Sequence changes in a nanobody against a UPF0235 protein

Target, bacterial UPF0235 protein LEP1GSC192_0262: MPGRSAVKIQIRVKPNSKKPSVTKGEDGVWVIAVKEPAIEGKANDAVVRAVAEEFGLAPSKVKILKGEKSKLKLLEVYD

Starting nanobody, numbered sequentially along the chain: QVQLQESGGGLVQAGGSLRLSCAASGNVRGIRRIGWYRQAPGKEREFVAAIIRLGVTNYADSVKGRFTISRDNAKNTVYLQMNSLKPEDTAVYYCASGAERYWGQGTQVTVSS

Modelled complex:
Amino acid sequence: MPGRSAVKIQIRVKPNSKKPSVTKGEDGVWVIAVKEPAIEGKANDAVVRAVAEEFGLAPSKVKILKGEKSKLKLLEVYD
Amino acid sequence: QVQLQESGGGLVQAGGSLRLSCAASGNVRGIRRIGWYRQAPGKEREFVAAIIRLGVTNYADSVKGRFTISRDNAKNTVYLQMNSLKPEDTAVYYCASGAERYWGQGTQVTVSS
Repeated sequence: MPGRSAVKIQIRVKPNSKKPSVTKGEDGVWVIAVKEPAIEGKANDAVVRAVAEEFGLAPSKVKILKGEKSKLKLLEVYD
Repeated sequence: QVQLQESGGGLVQAGGSLRLSCAASGNVRGIRRIGWYRQAPGKEREFVAAIIRLGVTNYADSVKGRFTISRDNAKNTVYLQMNSLKPEDTAVYYCASGAERYWGQGTQVTVSS
């Protein structure tokens, strides 16, 4: 099977941010600030795009595994 | 514009090691990811390893445990430490950035039995 690699990252989402950012906290958990509100999946879609951009991948390569309705999420990235 | 320059390739016996370098220059501020790819004669270019701005690394299954990618931000340089080399690792190795928008010219790695 050709070498598909998956990476898991933990993130904390900050919705409704005036300054979008992607940083890494002291505990290794990513902190992702997005402009979108935490409603109707808008913040989740923005988080997926932000993570994809950091990896240089299409958004379809990023999945939320756990915490879809929580600000603390586990994501999987297929490189 | 970003320029990438690979170095460190050469001829090595099976079981040996090499360290490749990818030096980035020019407008490097927006680079999120640098990856290594390789192409053997008559084969398609394949992914080897990548490292992103926040330090996450990823490897092709064929090199996991043998290759290590790392970064020195002060030098704008990414390294590929290649251990336990096999003849199958023989290829031209390229580094690339910006979702593979910018590529270096490549460095030859030849692993003899």

All structures and binding effects described here were predicted by computation, not measured experimentally.

1. R32G replaced Arg32 in CDR1, which lay against target Glu54 and formed a salt bridge with it. The predicted effect on binding was strongly detrimental, and the starting design remained the incumbent. The mutant could not be placed reliably on the target. Glycine has no side chain, so losing the charge pair on this acidic helix was the likely cause.

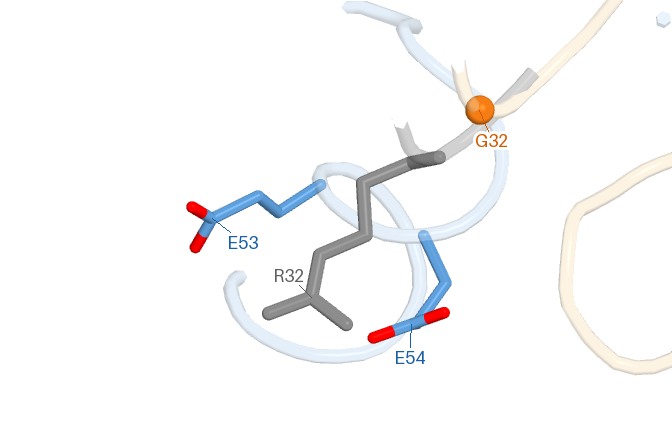
R32G near target Glu53 and Glu54, with the old side chain gray, the new residue orange and target residues blue. Dashes in these pictures mark polar contacts in a single prediction; the description keeps to bonds found in a majority of the models.

2. R53Y/T57D/A99Y altered CDR2 and CDR3. Binder Arg53 had hydrogen-bonded to the target's Val22 backbone and paired with its Glu54, while Thr57 and Ala99 only grazed target Val7 and Gly56, respectively. Taken together, the changes appeared to disfavor modelled binding greatly and were dropped. No dependable pose emerged. Losing the arginine's charge was a plausible cause, though the other changes may have contributed.

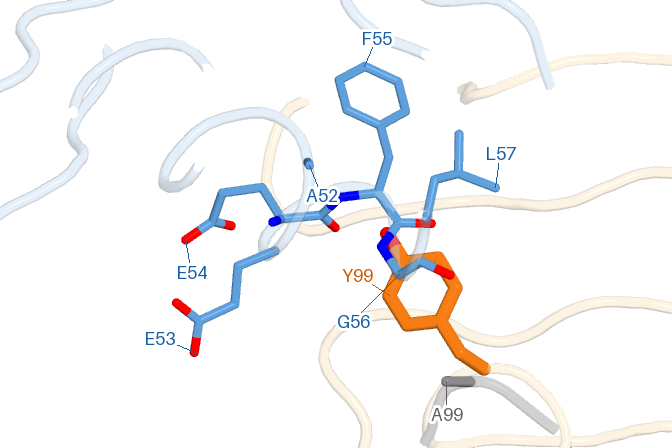
A99Y laid onto the earlier pose, beside target residues Ala52 to Leu57.

3. R33K/I52T changed Arg33 in CDR1, which rested on target Phe55 and paired with target Asp79, and Ile52 in CDR2, which contacted target Trp30 and Phe55. Predicted binding afterward was far weaker, and the incumbent stood. The binding mode became uncertain. Threonine offers aromatic rings less nonpolar surface, and lysine lacks arginine's flat guanidinium group, so either change could have been responsible.

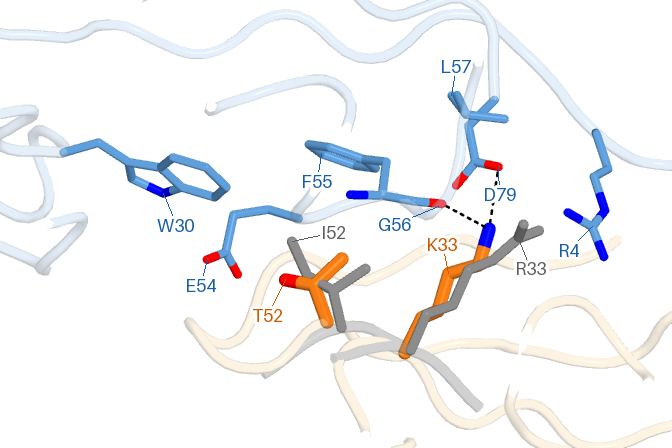
R33K/I52T with target residues including Trp30, Phe55 and Asp79.

4. Mutant R32K exchanged the arginine paired with target Glu54 for lysine. Its predicted affinity roughly matched the incumbent's, and it was not adopted. Binder Lys32 preserved both the packing and the salt bridge. Set against the glycine mutant, this suggested that a long, positive side chain mattered more than arginine specifically.

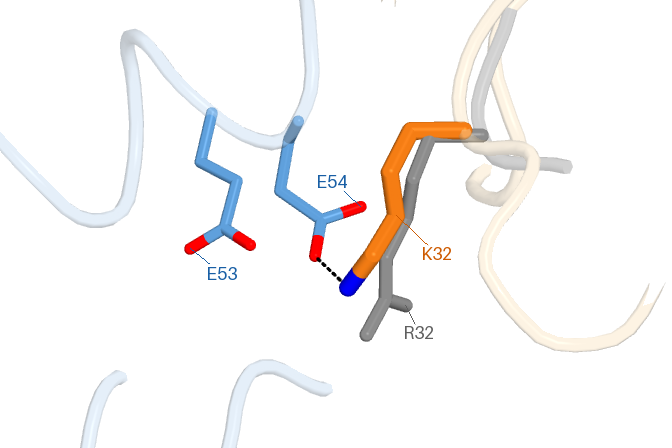
R32K beside target Glu53 and Glu54.

5. R33E reversed the charge of the binder residue that met target Phe55 and Asp79. With it applied, predicted binding was greatly reduced, and the change was discarded. No reliable complex was obtained. Glutamate probably replaced attraction to the target's Asp79 with repulsion.

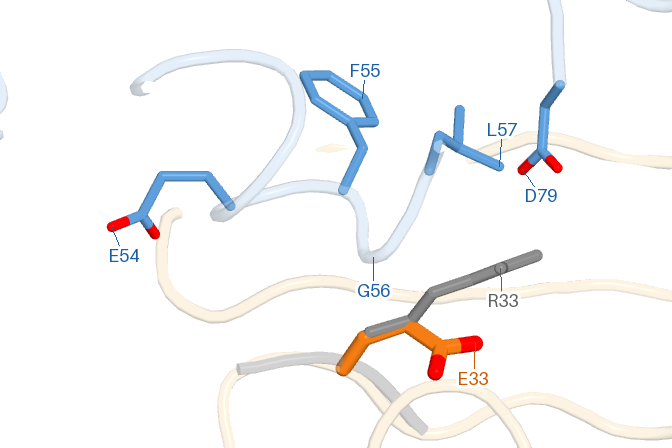
R33E laid onto the earlier pose, near target Phe55 and Asp79.

6. N58S shortened Asn58 in CDR2, which hydrogen-bonded to target Ser5 and leaned on target Val7. The prediction for this pairing was favorable, and the mutant became the incumbent. Binder Ser58 instead contacted target Asp79 and hydrogen-bonded to it. A hydroxyl is a good donor to a carboxylate, which may have outweighed the lost contacts.

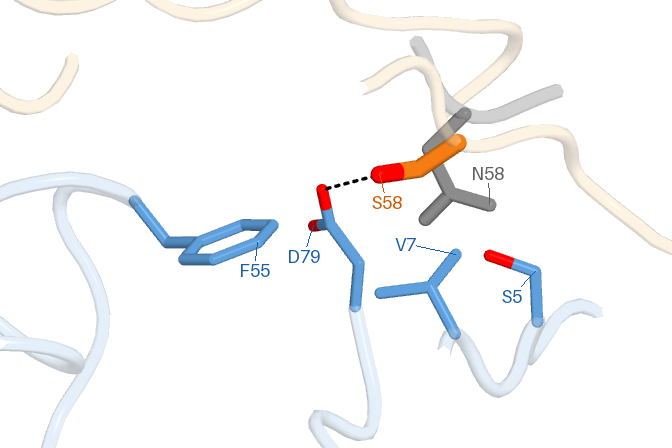
N58S among target Ser5, Val7, Phe55 and Asp79.

7. G30D/R32K changed two CDR1 residues. Gly30 had no stable target contact, while Arg32 now lay against target Glu53 and Glu54, pairing with Glu53. The predicted effect was favorable, and both changes were kept. Binder Lys32 formed salt bridges with both glutamates, and binder Arg29 gained packing and a salt bridge with target Glu53. Binder Ser58 lost its hold on target Asp79, and binder Val56 left target Trp30. Asp30 made no lasting contact but may have repositioned its loop for fuller charge pairing, since R32K alone had been neutral.

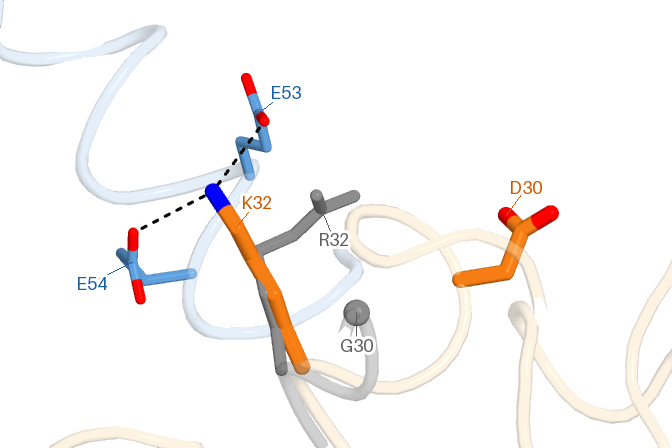
G30D/R32K beside target Glu53 and Glu54.

8. V28S/K32R/V56T replaced binder Val28, which had no persistent contact; Lys32, which bridged target Glu53 and Glu54; and Val56, which touched target Phe55. Together they appeared to disfavor computed binding and were not retained. Ser28 stayed clear of the target, Thr56 still met Phe55, and Arg32 kept both salt bridges. Binder Phe47 gained contact with target Arg4, but neither binder Arg29 nor Arg32 packed against target Glu53. That looser fit may have explained the decline, though no single change could be blamed.

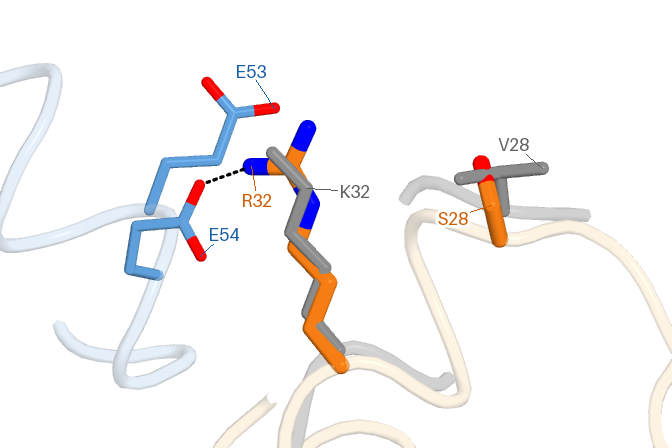
K32R and V28S with target Glu53 and Glu54.

9. R29K/K32Q/V56R altered binder Arg29 and Lys32, the partners of the target's Glu53 and Glu54, together with Val56 beside target Phe55. Modelled binding was much weaker, leaving the incumbent in place. No trustworthy pose was found. Neutral glutamine cannot form salt bridges, and arginine may have suited the nonpolar surroundings of binder position 56 poorly.

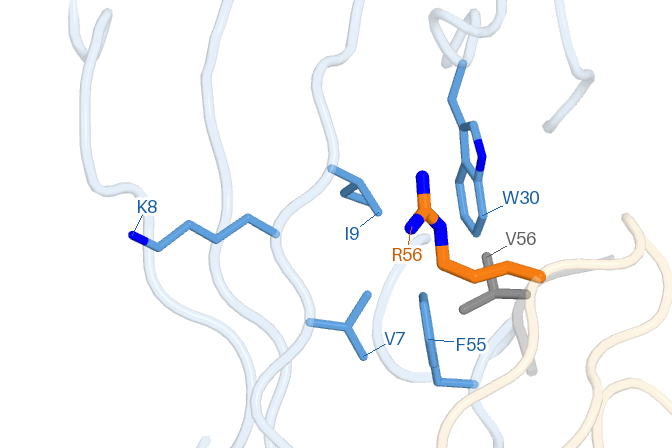
V56R near target residues including Val7, Trp30 and Phe55.

10. Mutant K32R restored arginine where binder Lys32 engaged target Glu53 and Glu54. Predicted affinity decreased relative to the incumbent, so lysine stayed. Arg32 made the same packing contacts and salt bridges, leaving the difference unexplained. The two residues had been equivalent in the starting design, so the preference for lysine apparently depended on the surrounding sequence.

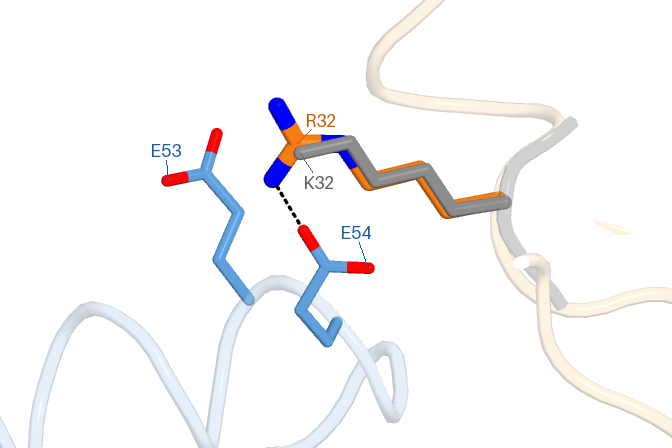
K32R next to target Glu53 and Glu54.

11. I52Y/R53T changed adjacent CDR2 residues. Ile52 had contacted target Trp30, Glu54 and Phe55, and Arg53 had bound the target's Val22 backbone and Glu54. With both applied, predicted binding was sharply reduced, and neither was kept. The nanobody shifted: Tyr52 met target Phe55 and hydrogen-bonded to Asp79, while Thr53 touched target Trp30 and hydrogen-bonded to Glu54. Other new contacts formed, but binder Arg29 lost packing on target Glu53, Lys32 its salt bridge there, and Arg33 its packing on target Phe55. The gains apparently could not replace the original charge pairs and fit.

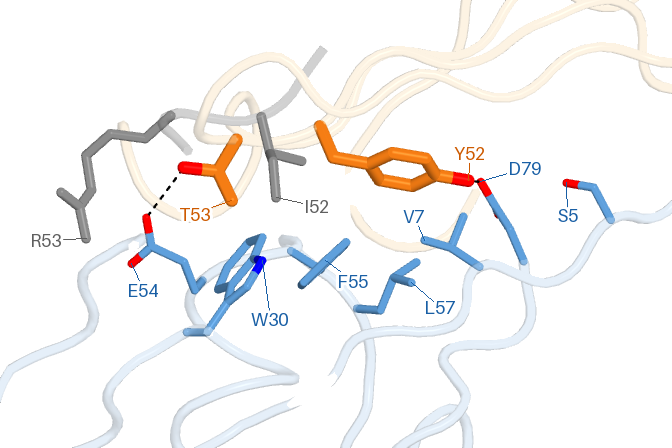
I52Y/R53T with target residues including Trp30, Glu54, Phe55 and Asp79.

12. I31L/I34M/A99V replaced binder Ile31 and Ile34, neither in sustained contact with the target, and Ala99, which brushed target Gly56. The computed outcome was favorable, and all three changes were carried forward. Val99 lightly touched target Phe55, Gly56 and Leu57, whereas Leu31 and Met34 still made no steady contact. Added nonpolar surface or altered packing within the nanobody may have helped, but these faint contacts did not settle the cause.

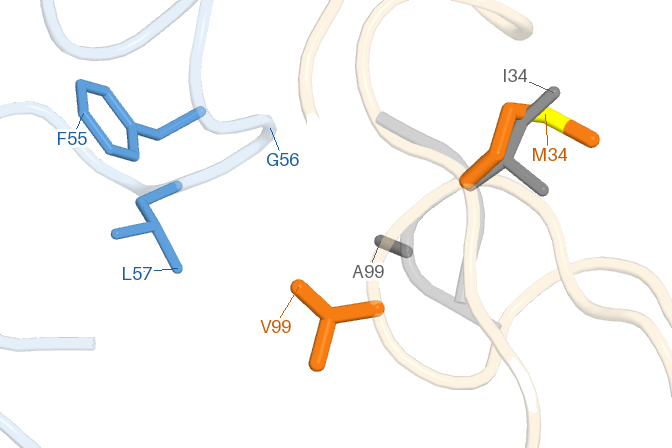
A99V and I34M with target Phe55, Gly56 and Leu57.

13. R29K/I52F/V56I changed binder Arg29, paired with target Glu53; Ile52, against target Trp30, Glu54 and Phe55; and Val56, against target Phe55. The predicted effect was severely detrimental, and the incumbent was retained. The mutant had no well-defined pose. Enlarging two neighboring side chains may have crowded the aromatic patch, or lysine may have replaced Arg29 poorly.

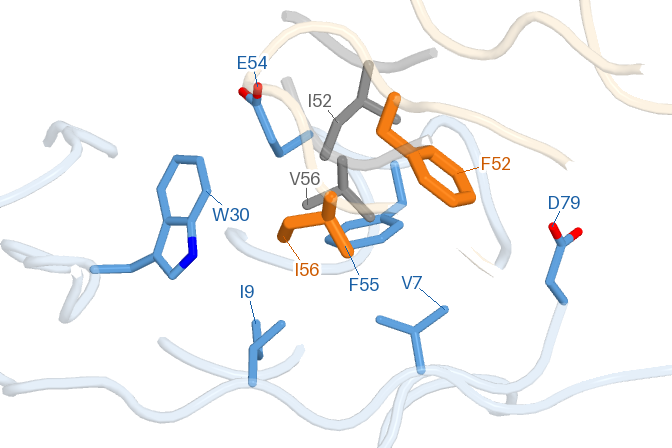
I52F/V56I near target residues including Trp30 and Phe55.

14. S58K lengthened binder Ser58, by then only marginally in contact with target Asp79. Taken on its own, it appeared to favor binding in the model, and the mutant became the incumbent. Lys58 lay along the target's Asp79, formed a salt bridge with it and hydrogen-bonded to its backbone. Lysine's reach and positive charge probably secured an acidic partner that serine had held inconsistently.

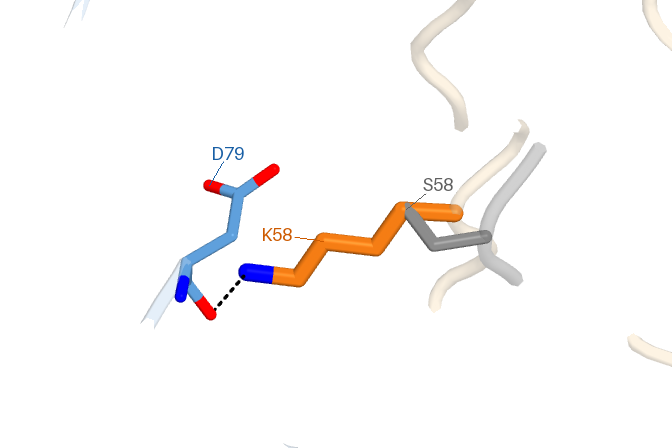
S58K beside target Asp79.

15. R29A/I52R/L54V replaced binder Arg29, the partner of target Glu53; Ile52, on the target's aromatic patch; and Leu54, which lay against target Trp30 and made a backbone hydrogen bond to Lys24. Predicted binding was far weaker, and the mutant was set aside. Its placement was unreliable. A lost salt bridge, a charge introduced among aromatic rings and a shorter side chain at position 54 were all possible causes.

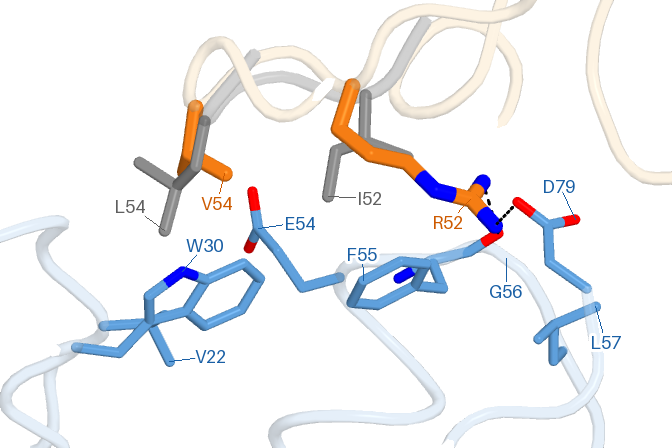
I52R/L54V with target residues including Trp30, Glu54 and Phe55.

16. Mutant V56I enlarged binder Val56, which now contacted target Val7 and Phe55. Predicted affinity was about level with the incumbent's, so valine was retained. Ile56 kept both contacts and also reached target Trp30, without evident benefit. This tolerance suggested that V56I alone had not caused the decline in mutant 13, although the background differed.

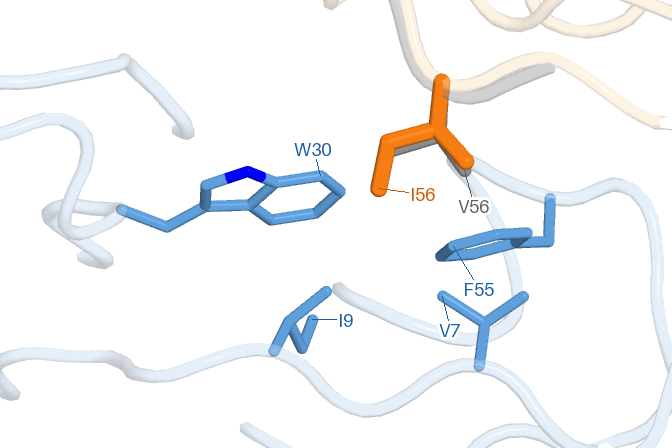
V56I among target Val7, Ile9, Trp30 and Phe55.

17. R29E/R33E/I52Y changed binder Arg29, paired with target Glu53; Arg33, bound to target Phe55 and Asp79; and Ile52, against target Trp30, Glu54 and Phe55. With these applied, computed binding was greatly reduced, and the incumbent stood. Neither new glutamate held a target contact, and Tyr52 touched only Phe55. The pose moved, gaining contacts with target Met1, Pro2 and Thr23, while binder Lys32 lost packing on target Glu53 and Lys58 its hydrogen bond to target Asp79. Repulsion between acidic surfaces likely contributed.

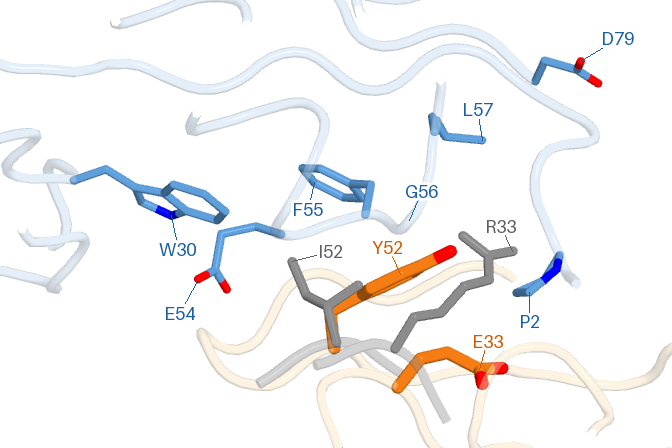
I52Y and R33E with target residues including Phe55 and Asp79.

The best design was mutant 14, carrying G30D/I31L/R32K/I34M/N58K/A99V relative to the start. It was predicted to bind far better than the starting nanobody, with a confidently modelled interface.

Final sequence: QVQLQESGGGLVQAGGSLRLSCAASGNVRDLKRMGWYRQAPGKEREFVAAIIRLGVTKYADSVKGRFTISRDNAKNTVYLQMNSLKPEDTAVYYCASGVERYWGQGTQVTVSS

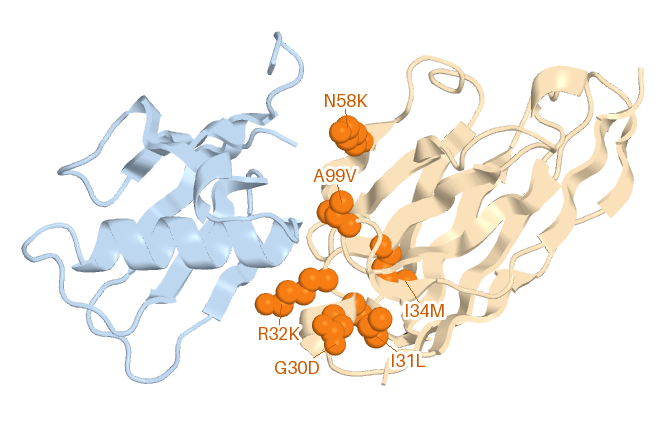
The final complex, with the target pale blue, the binder pale orange and side chains that differ from the start as orange spheres.

Overall, the predictions favored positive side chains around a compact aliphatic center. The target's helical Glu53 and Glu54 were served by binder Arg29, Lys32 and Arg53, the last also bonding to the target's Val22 backbone. Target Asp79 was held by binder Arg33 and Lys58. The target's nonpolar patch of Trp30, Phe55 and Val7 was covered by binder Ile52, Leu54 and either valine or isoleucine at position 56.

Single changes gave the clearest guidance: the predictions favored a positive residue at binder position 32, ultimately lysine, and lysine at 58, and strongly disfavored glycine at 32 and glutamate at 33. Every mutant replacing binder Arg29, Ile52 or Arg53 also fared far worse, though always with other changes present. The predictions therefore favored preserving those residues and avoiding acidic groups opposite the target's carboxylates, as well as aromatic or polar replacements at binder position 52.